# Binding a mixed polar and nonpolar site on a DUF4174 protein

Burying a nonpolar side chain releases ordered water, but burying a charge is costly unless it finds a partner. This site, on a DUF4174 domain-containing protein from Thioclava, poses both problems: tryptophan, leucine and methionine lie among acidic and basic residues.

Target sequence: MEGSMISGMKAGISAAMLCAVGAGVNPAMADESLIEPLVVSRGDLSEYLWTNRVVLIFAPSAQDPDYRVASEMIVERRSGLRERDIVVLAETAPEQGGVLRVKFGVDGFRMLLIGKDGGIKMDEPAPIPAETLFATIDAMPMRQREMGEN

Starting binder, a 92-residue minibinder: SRAARRLLRLLRRDSLARAQFRSLRGFVRESPEYARLLRELLGGDDREIVEAIVSDPRPPGPPPANASLADVAEFIRAFKARVRAAEEAEAA

In silico complex, binder last:
Amino acid sequence: MEGSMISGMKAGISAAMLCAVGAGVNPAMADESLIEPLVVSRGDLSEYLWTNRVVLIFAPSAQDPDYRVASEMIVERRSGLRERDIVVLAETAPEQGGVLRVKFGVDGFRMLLIGKDGGIKMDEPAPIPAETLFATIDAMPMRQREMGEN
Amino acid sequence: SRAARRLLRLLRRDSLARAQFRSLRGFVRESPEYARLLRELLGGDDREIVEAIVSDPRPPGPPPANASLADVAEFIRAFKARVRAAEEAEAA
Repeated sequence: MEGSMISGMKAGISAAMLCAVGAGVNPAMADESLIEPLVVSRGDLSEYLWTNRVVLIFAPSAQDPDYRVASEMIVERRSGLRERDIVVLAETAPEQGGVLRVKFGVDGFRMLLIGKDGGIKMDEPAPIPAETLFATIDAMPMRQREMGEN
Repeated sequence: SRAARRLLRLLRRDSLARAQFRSLRGFVRESPEYARLLRELLGGDDREIVEAIVSDPRPPGPPPANASLADVAEFIRAFKARVRAAEEAEAA
């Protein structure tokens, strides 16, 4: 039974992540390629387990000042996010009633860090500064081993 | 049995919890040390959950390569927290 799990299985990433292209809500399209829409109907992060850390952002609108601070940081620090395997998912339309928004009881702006193990590592009602985000991740034993494996 | 029924309900509706559960089975099957760690962190009221993880015959999910005991302990705590949150939401 040794080595019975084959690493060749991949969760399919559907092209639907680009469904907003040409939809007429596009002033944030460059930010949306770095910040993916949180899939409302699925409400699950299982495809990221052991692959990515997830930053979840909930905001009352795409024009929310805290959302703008967070998204500007994400653009500015994209190489640091990529180095740490971070995927950024955002929901800026509370009327859509996303499953994760309901589970977290979000009211207003919320930003979370989910570890590769699926656990909540940070959960804040305000933008997390990049320095804090990276310092938290870099203190994790898994991250320290990742850096040694490079 | 009560903990087992709650776990089954969670696993039916929460695919991340399912993925975590499958990974826990992978860790436990790889090493008796991880099985002991699971029992230490989930013991007491969660003992039925430990038994469900250890005895489930379905294929486990892939564990990460070279996970340390610290990584596995954090992972067990994350899974326990997710089960606990589901129990609290159901009781409300």

Structures and binding outcomes alike came from computation, with nothing measured. Mutations always refer to the binder, and each design was compared with the parent, the best design up to then.

## Design 1: A19F, G61W, P62V, F75Y

These mutations were predicted to weaken binding greatly, and no reliable pose emerged. Binder Phe75 had rested against target Trp50 and Asp117, while Ala19 had skirted target Ser46 and Leu49. An added hydroxyl or new rings may have crowded the interface.

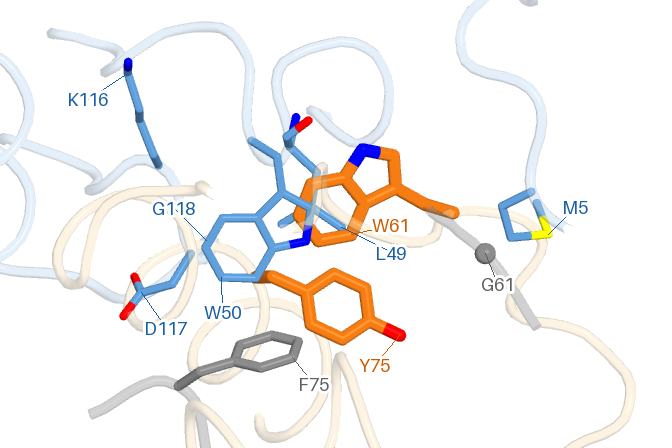
F75Y and G61W on the parent's pose near target Trp50 and Asp117, with old side chains gray, new ones orange and target residues blue. In every panel, a dashed line is a polar contact in that particular model; only those that persist from model to model count as bonds in the text.

## Design 2: N66W, S68K

This pair was expected to hurt, leaving the binder's placement uncertain. Its Asn66 backbone had hydrogen-bonded to target Arg145, which Ser68 brushed. Lysine may have repelled that arginine, or tryptophan distorted the loop.

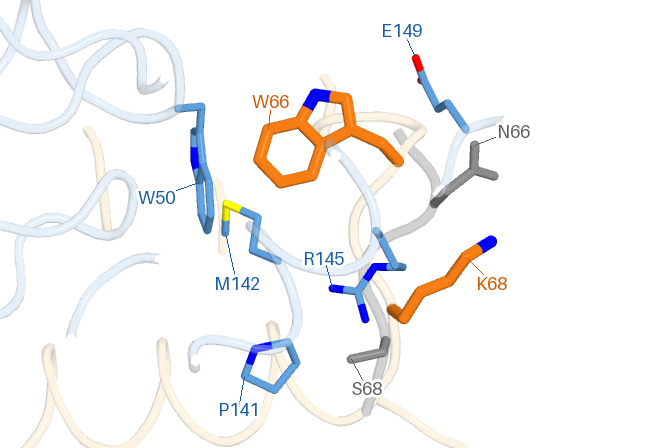
N66W and S68K with target Pro141, Met142 and Arg145.

## Design 3: A19D, F27Y

Predicted binding weakened sharply with these mutations, and the pose became unreliable. Binder Phe27 had leaned on target Trp50, and Ala19 lay near target Leu49. Both replacements added polarity beside nonpolar groups, perhaps at a desolvation cost.

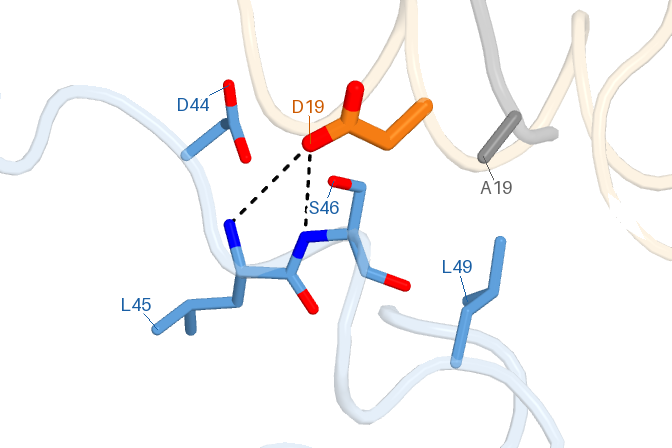
A19D with target Asp44, Ser46 and Leu49.

## Design 4: P62F, D71Y, F75R, R82Y

This set was expected to hurt badly, and yielded no trustworthy complex. Binder Asp71 had formed a salt bridge with target Arg145 and a hydrogen bond to the Met142 backbone. Tyrosine lacks that charge, while arginine at 75 probably covered target Trp50 less well than phenylalanine.

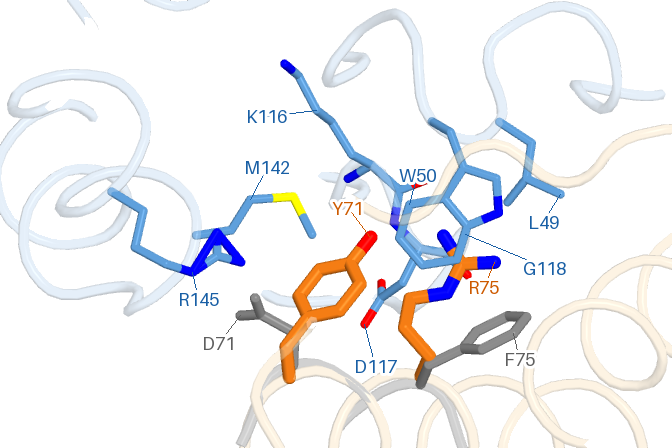
D71Y and F75R on the parent's pose, with target Trp50, Met142 and Arg145.

## Design 5: S15N, P62V

A large loss of binding was predicted for this pair, with no settled pose. Binder Ser15 had hydrogen-bonded to target Asp44, and Pro62 had grazed Trp50. Asparagine may have fitted poorly, or valine loosened the loop.

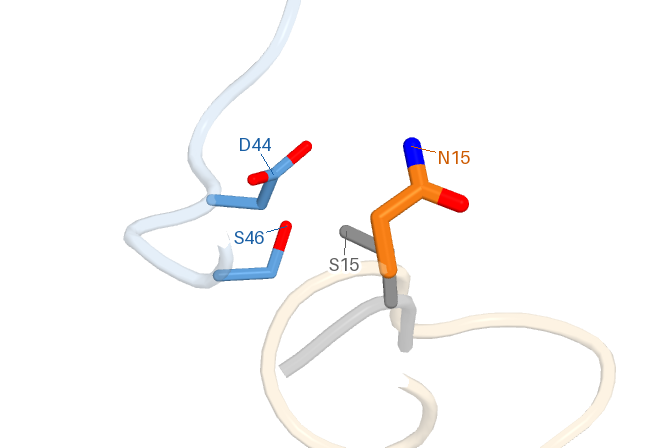
S15N on the parent's pose, with target Asp44 and Ser46.

## Design 6: S23G, P62W, D71S, F75K

Together these were predicted to weaken binding severely, and docking was uncertain. Target Trp50 stood to lose its hydrogen bond with binder Ser23 and its packing with Phe75, and target Arg145 its acidic partner. Any of these losses could have mattered.

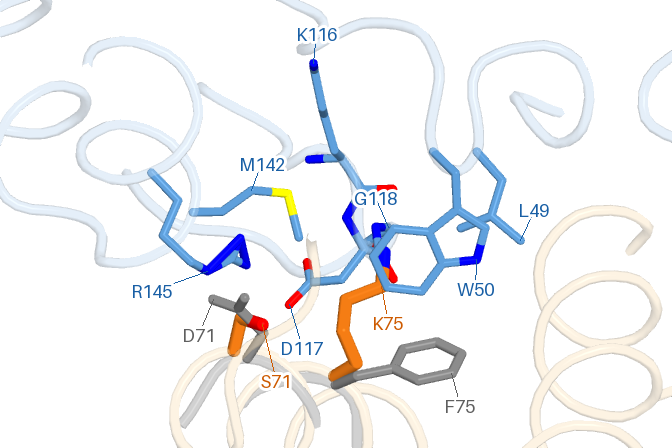
F75K and D71S on the parent's pose, with target Trp50, Asp117 and Arg145.

## Design 7: R29L, A67W, A70M, R82W

These substitutions were expected to hurt considerably, and no dependable pose remained. Binder Ala70 had sat against target Pro141, with Ala67 near Arg145, so larger side chains possibly ran out of room. Neither replaced arginine had touched the target consistently.

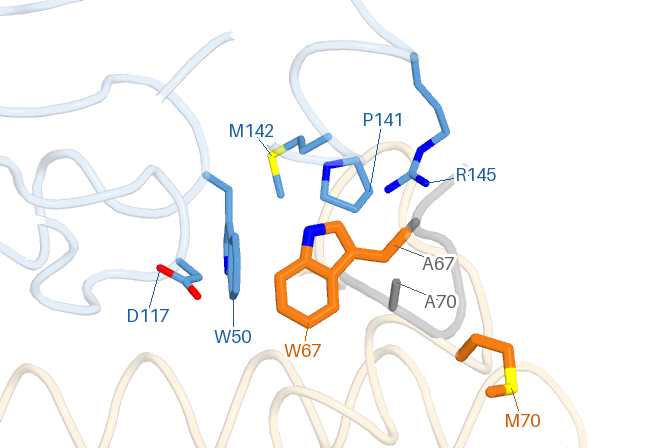
A67W and A70M with target Pro141, Met142 and Arg145.

## Design 8: L16Y, Q20T, E74T, R82E

The prediction for this set was much weaker binding, without a clear pose. Binder Leu16 had nestled against target Leu45, Ser46 and Leu49, where tyrosine may be too bulky. Threonine was probably too short to replace Gln20's hydrogen bond to the target Asp117 backbone, and could not reproduce Glu74's salt bridge with target Lys121.

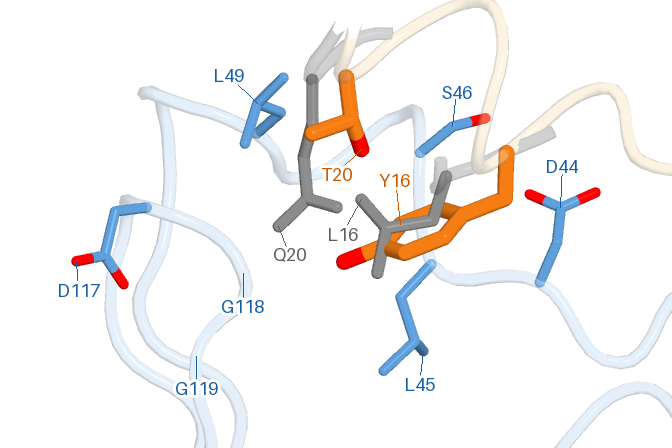
L16Y and Q20T on the parent's pose, with target Leu45, Leu49 and Asp117.

## Design 9: P60N, P63Q, S68Q, E74D

This combination was predicted to strengthen binding greatly, and it became the parent. Binder Gln68 packed against target Arg145, Gln63 grazed Trp50, and Asn60 made no lasting contact. The shorter Asp74 gave up the salt bridge to target Lys121.

Unchanged binder residues gained contacts: the Pro62 backbone hydrogen-bonded to target Trp50, and Pro64 reached Met142. Proline restricts backbone rotation, so replacing these two may have let the loop settle closer.

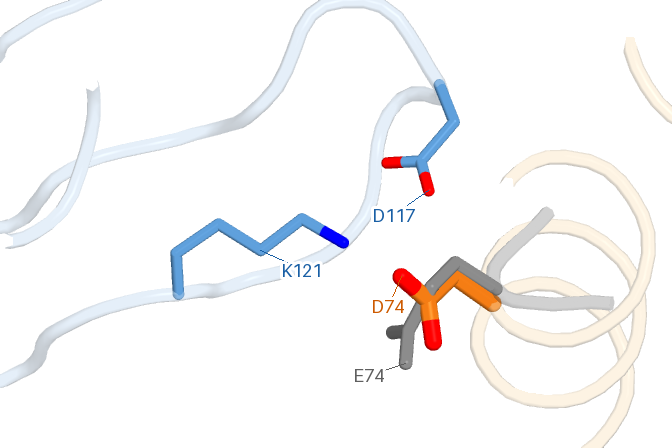
E74D with target Asp117 and Lys121.

## Design 10: D71N, A78L

Against the new parent, this pair was expected to hurt badly, and the pose was unresolved. Asparagine kept binder Asp71's size but removed the charge facing target Arg145. Leucine may also have crowded target Asp117 and Gly119, which Ala78 had only skimmed.

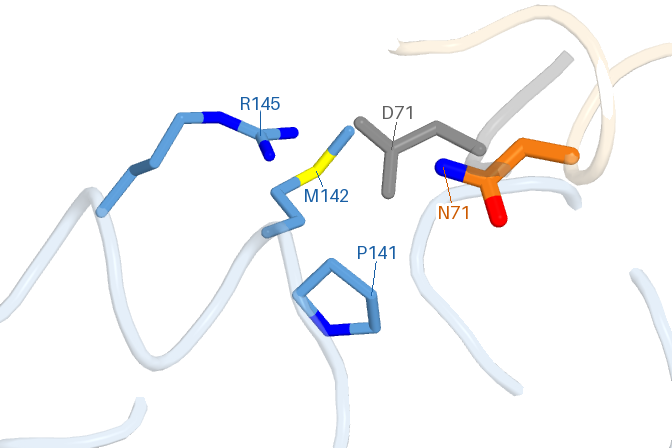
D71N on the parent's pose, with target Met142 and Arg145.

## Design 11: S15P, Q20I

These mutations were predicted to weaken binding markedly, leaving no convincing complex. Neither new side chain can donate a hydrogen bond, whereas binder Ser15 had bonded to target Asp44 and Gln20 to the Asp117 backbone. This design alone could not separate their effects.

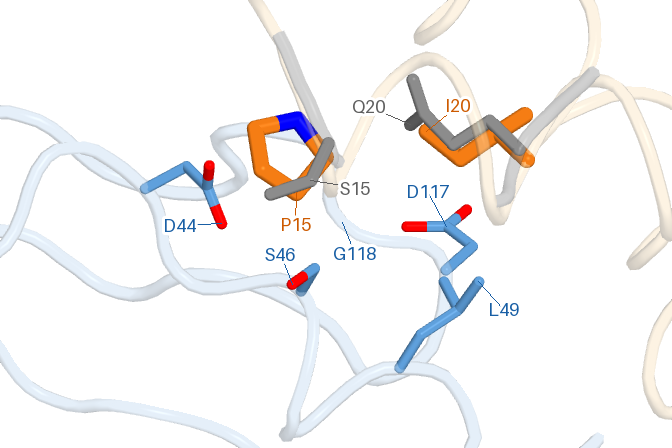
Q20I and S15P on the parent's pose, with target Asp44 and Asp117.

## Design 12: S15G, Q20A, F27L, A67S

A steep drop in predicted binding followed these mutations, and placement was doubtful. The same polar side chains were removed, and alanine could not reach the target Asp117 backbone. Binder Phe27 and Ala67 had made only marginal contact in this parent.

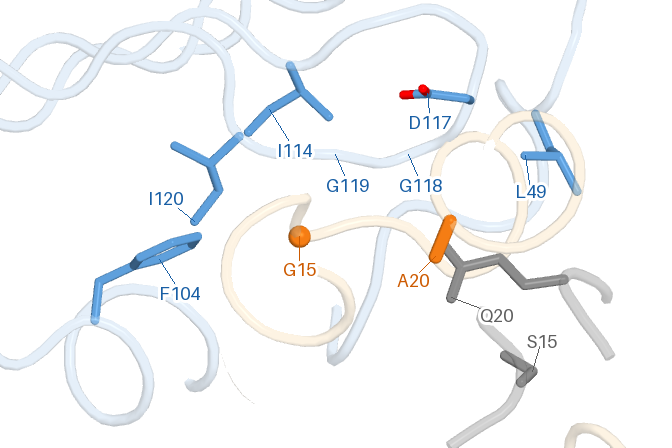
Q20A and S15G on the parent's pose, with target Leu49, Asp117 and Gly118.

## Design 13: L16H, P64E, Q68I, D71V

This group was expected to hurt severely, and gave no credible pose. Binder Pro64 had spanned target Trp50 and Met142, an unpromising setting for a charge. Valine also removed Asp71's salt bridge, while the other mutations altered packing at target Ser46 and Arg145.

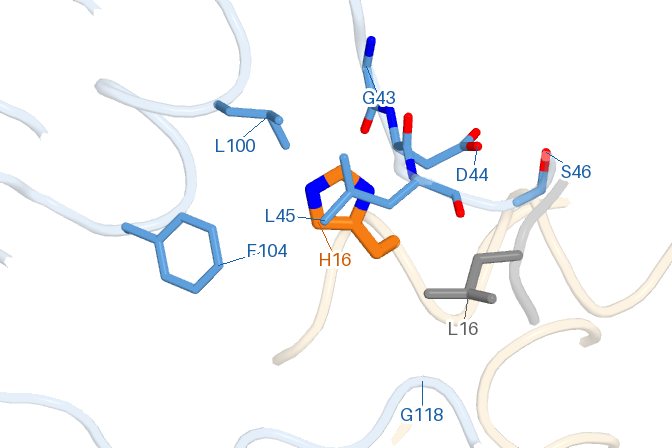
L16H on the parent's pose, with target Leu45 and Ser46.

## Design 14: Q68S, D74E

These reversions were expected to help, and the design became the parent. Binder Ser68 and Glu74 touched the target only lightly, with no restored salt bridge, while Leu16 regained packing on target Leu45. The local contacts did not explain the gain. Only P60N and P63Q now differed from the start, so that pair accounted for the overall predicted improvement.

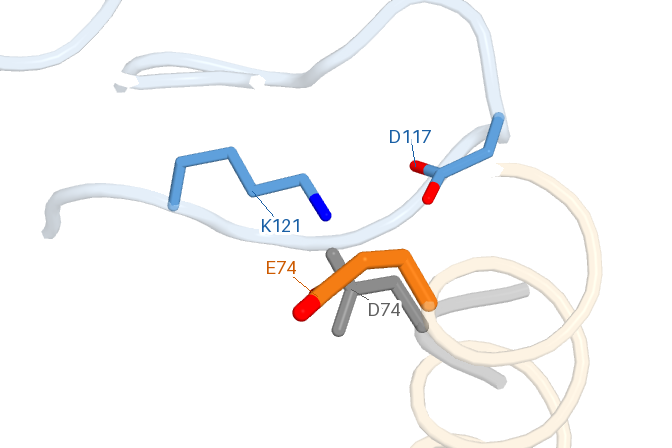
D74E with target Asp117 and Lys121.

## Design 15: L8R, S15P

Predicted binding was essentially unchanged by this pair, so the parent stayed. Binder position 8 remained out of steady contact, and Pro15 packed on target Asp44 without serine's hydrogen bond. That bond therefore seemed dispensable, pointing to Q20I in design 11, although the parents differed.

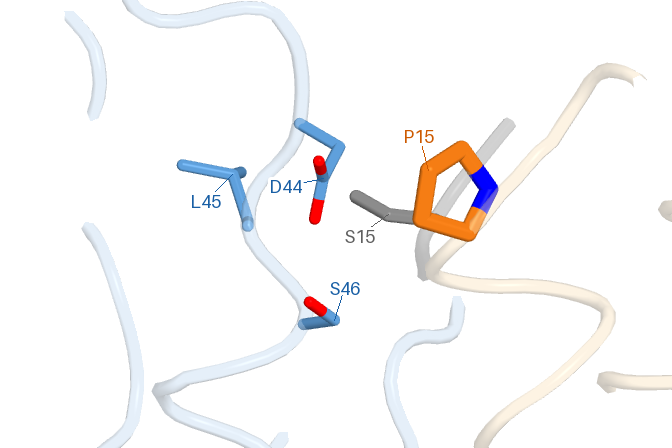
S15P with target Asp44, Leu45 and Ser46.

## Design 16: P62L, P64I

These replacements were predicted to weaken binding greatly. Binder Leu62 kept the backbone hydrogen bond to target Trp50 and added packing, and Ile64 still covered Trp50 and Met142. However, binder Ser15 and Leu16 lost packing on target Asp44 and Leu45, respectively. These prolines may have shaped the loop so that distant contacts could form together.

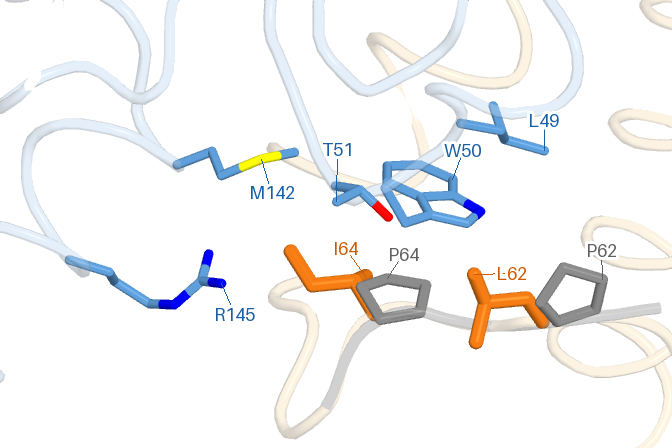
P64I and P62L with target Trp50 and Met142.

## Design 17: S15N, Q20H

This pair was expected to hurt substantially, and no firm pose was found. Both side chains can hydrogen-bond, but their geometry may not have matched that of binder Ser15 at target Asp44 or Gln20 at the Asp117 backbone.

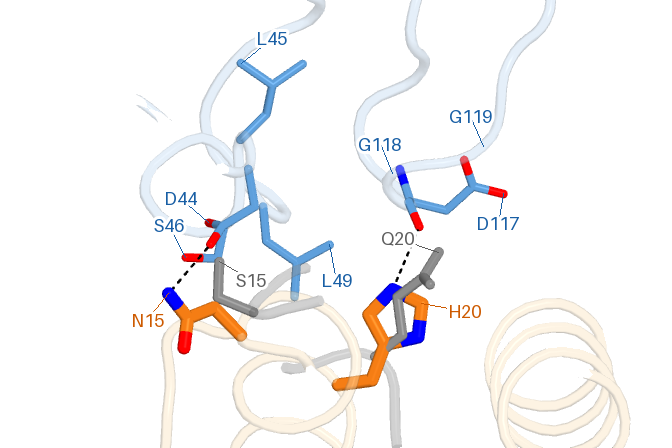
Q20H and S15N with target Asp44 and Asp117.

## The best design and what the target wants

Design 14 was best overall, carrying P60N and P63Q, with a confidently modelled interface and far stronger predicted binding than the start.

Final sequence: SRAARRLLRLLRRDSLARAQFRSLRGFVRESPEYARLLRELLGGDDREIVEAIVSDPRPNGPQPANASLADVAEFIRAFKARVRAAEEAEAA

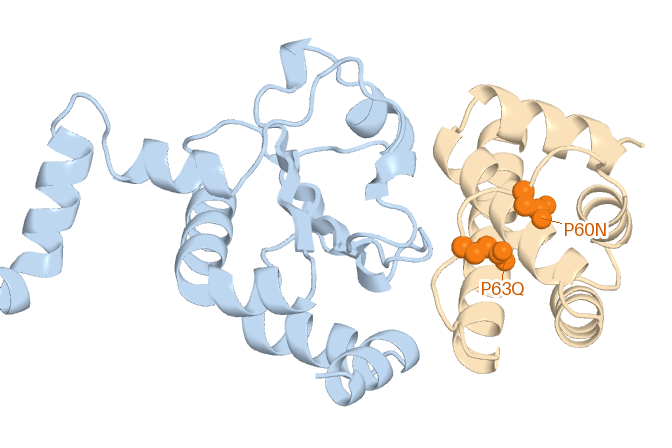
The final complex, with the target pale blue, the binder pale orange and side chains changed from the start as orange spheres.

The predictions favored surrounding target Trp50 with nonpolar packing from binder Phe75 and Pro64, and hydrogen bonds from Ser23 and the Pro62 backbone. Nearby, they favored an acid at binder 71 for target Arg145 and the Met142 backbone, and a small Ala70 against target Pro141.

Elsewhere, the preferred model placed aliphatic binder Leu16 against target Leu45, Leu49 and Gly118, and the long amide of Gln20 at the target Asp117 backbone. The binder's Arg13 backbone bonded to target Lys103. Position 15 accepted serine or proline, and the salt bridge to target Lys121 appeared unnecessary.

In the binder's loop, the predictions favored Asn60 and Gln63 together, with prolines retained at 62 and 64. They disfavored designs that enlarged the interface alanines, neutralized Asp71, or replaced Leu16, Gln20 or Phe75. Because mutations always came in groups, each single-position preference remained an inference.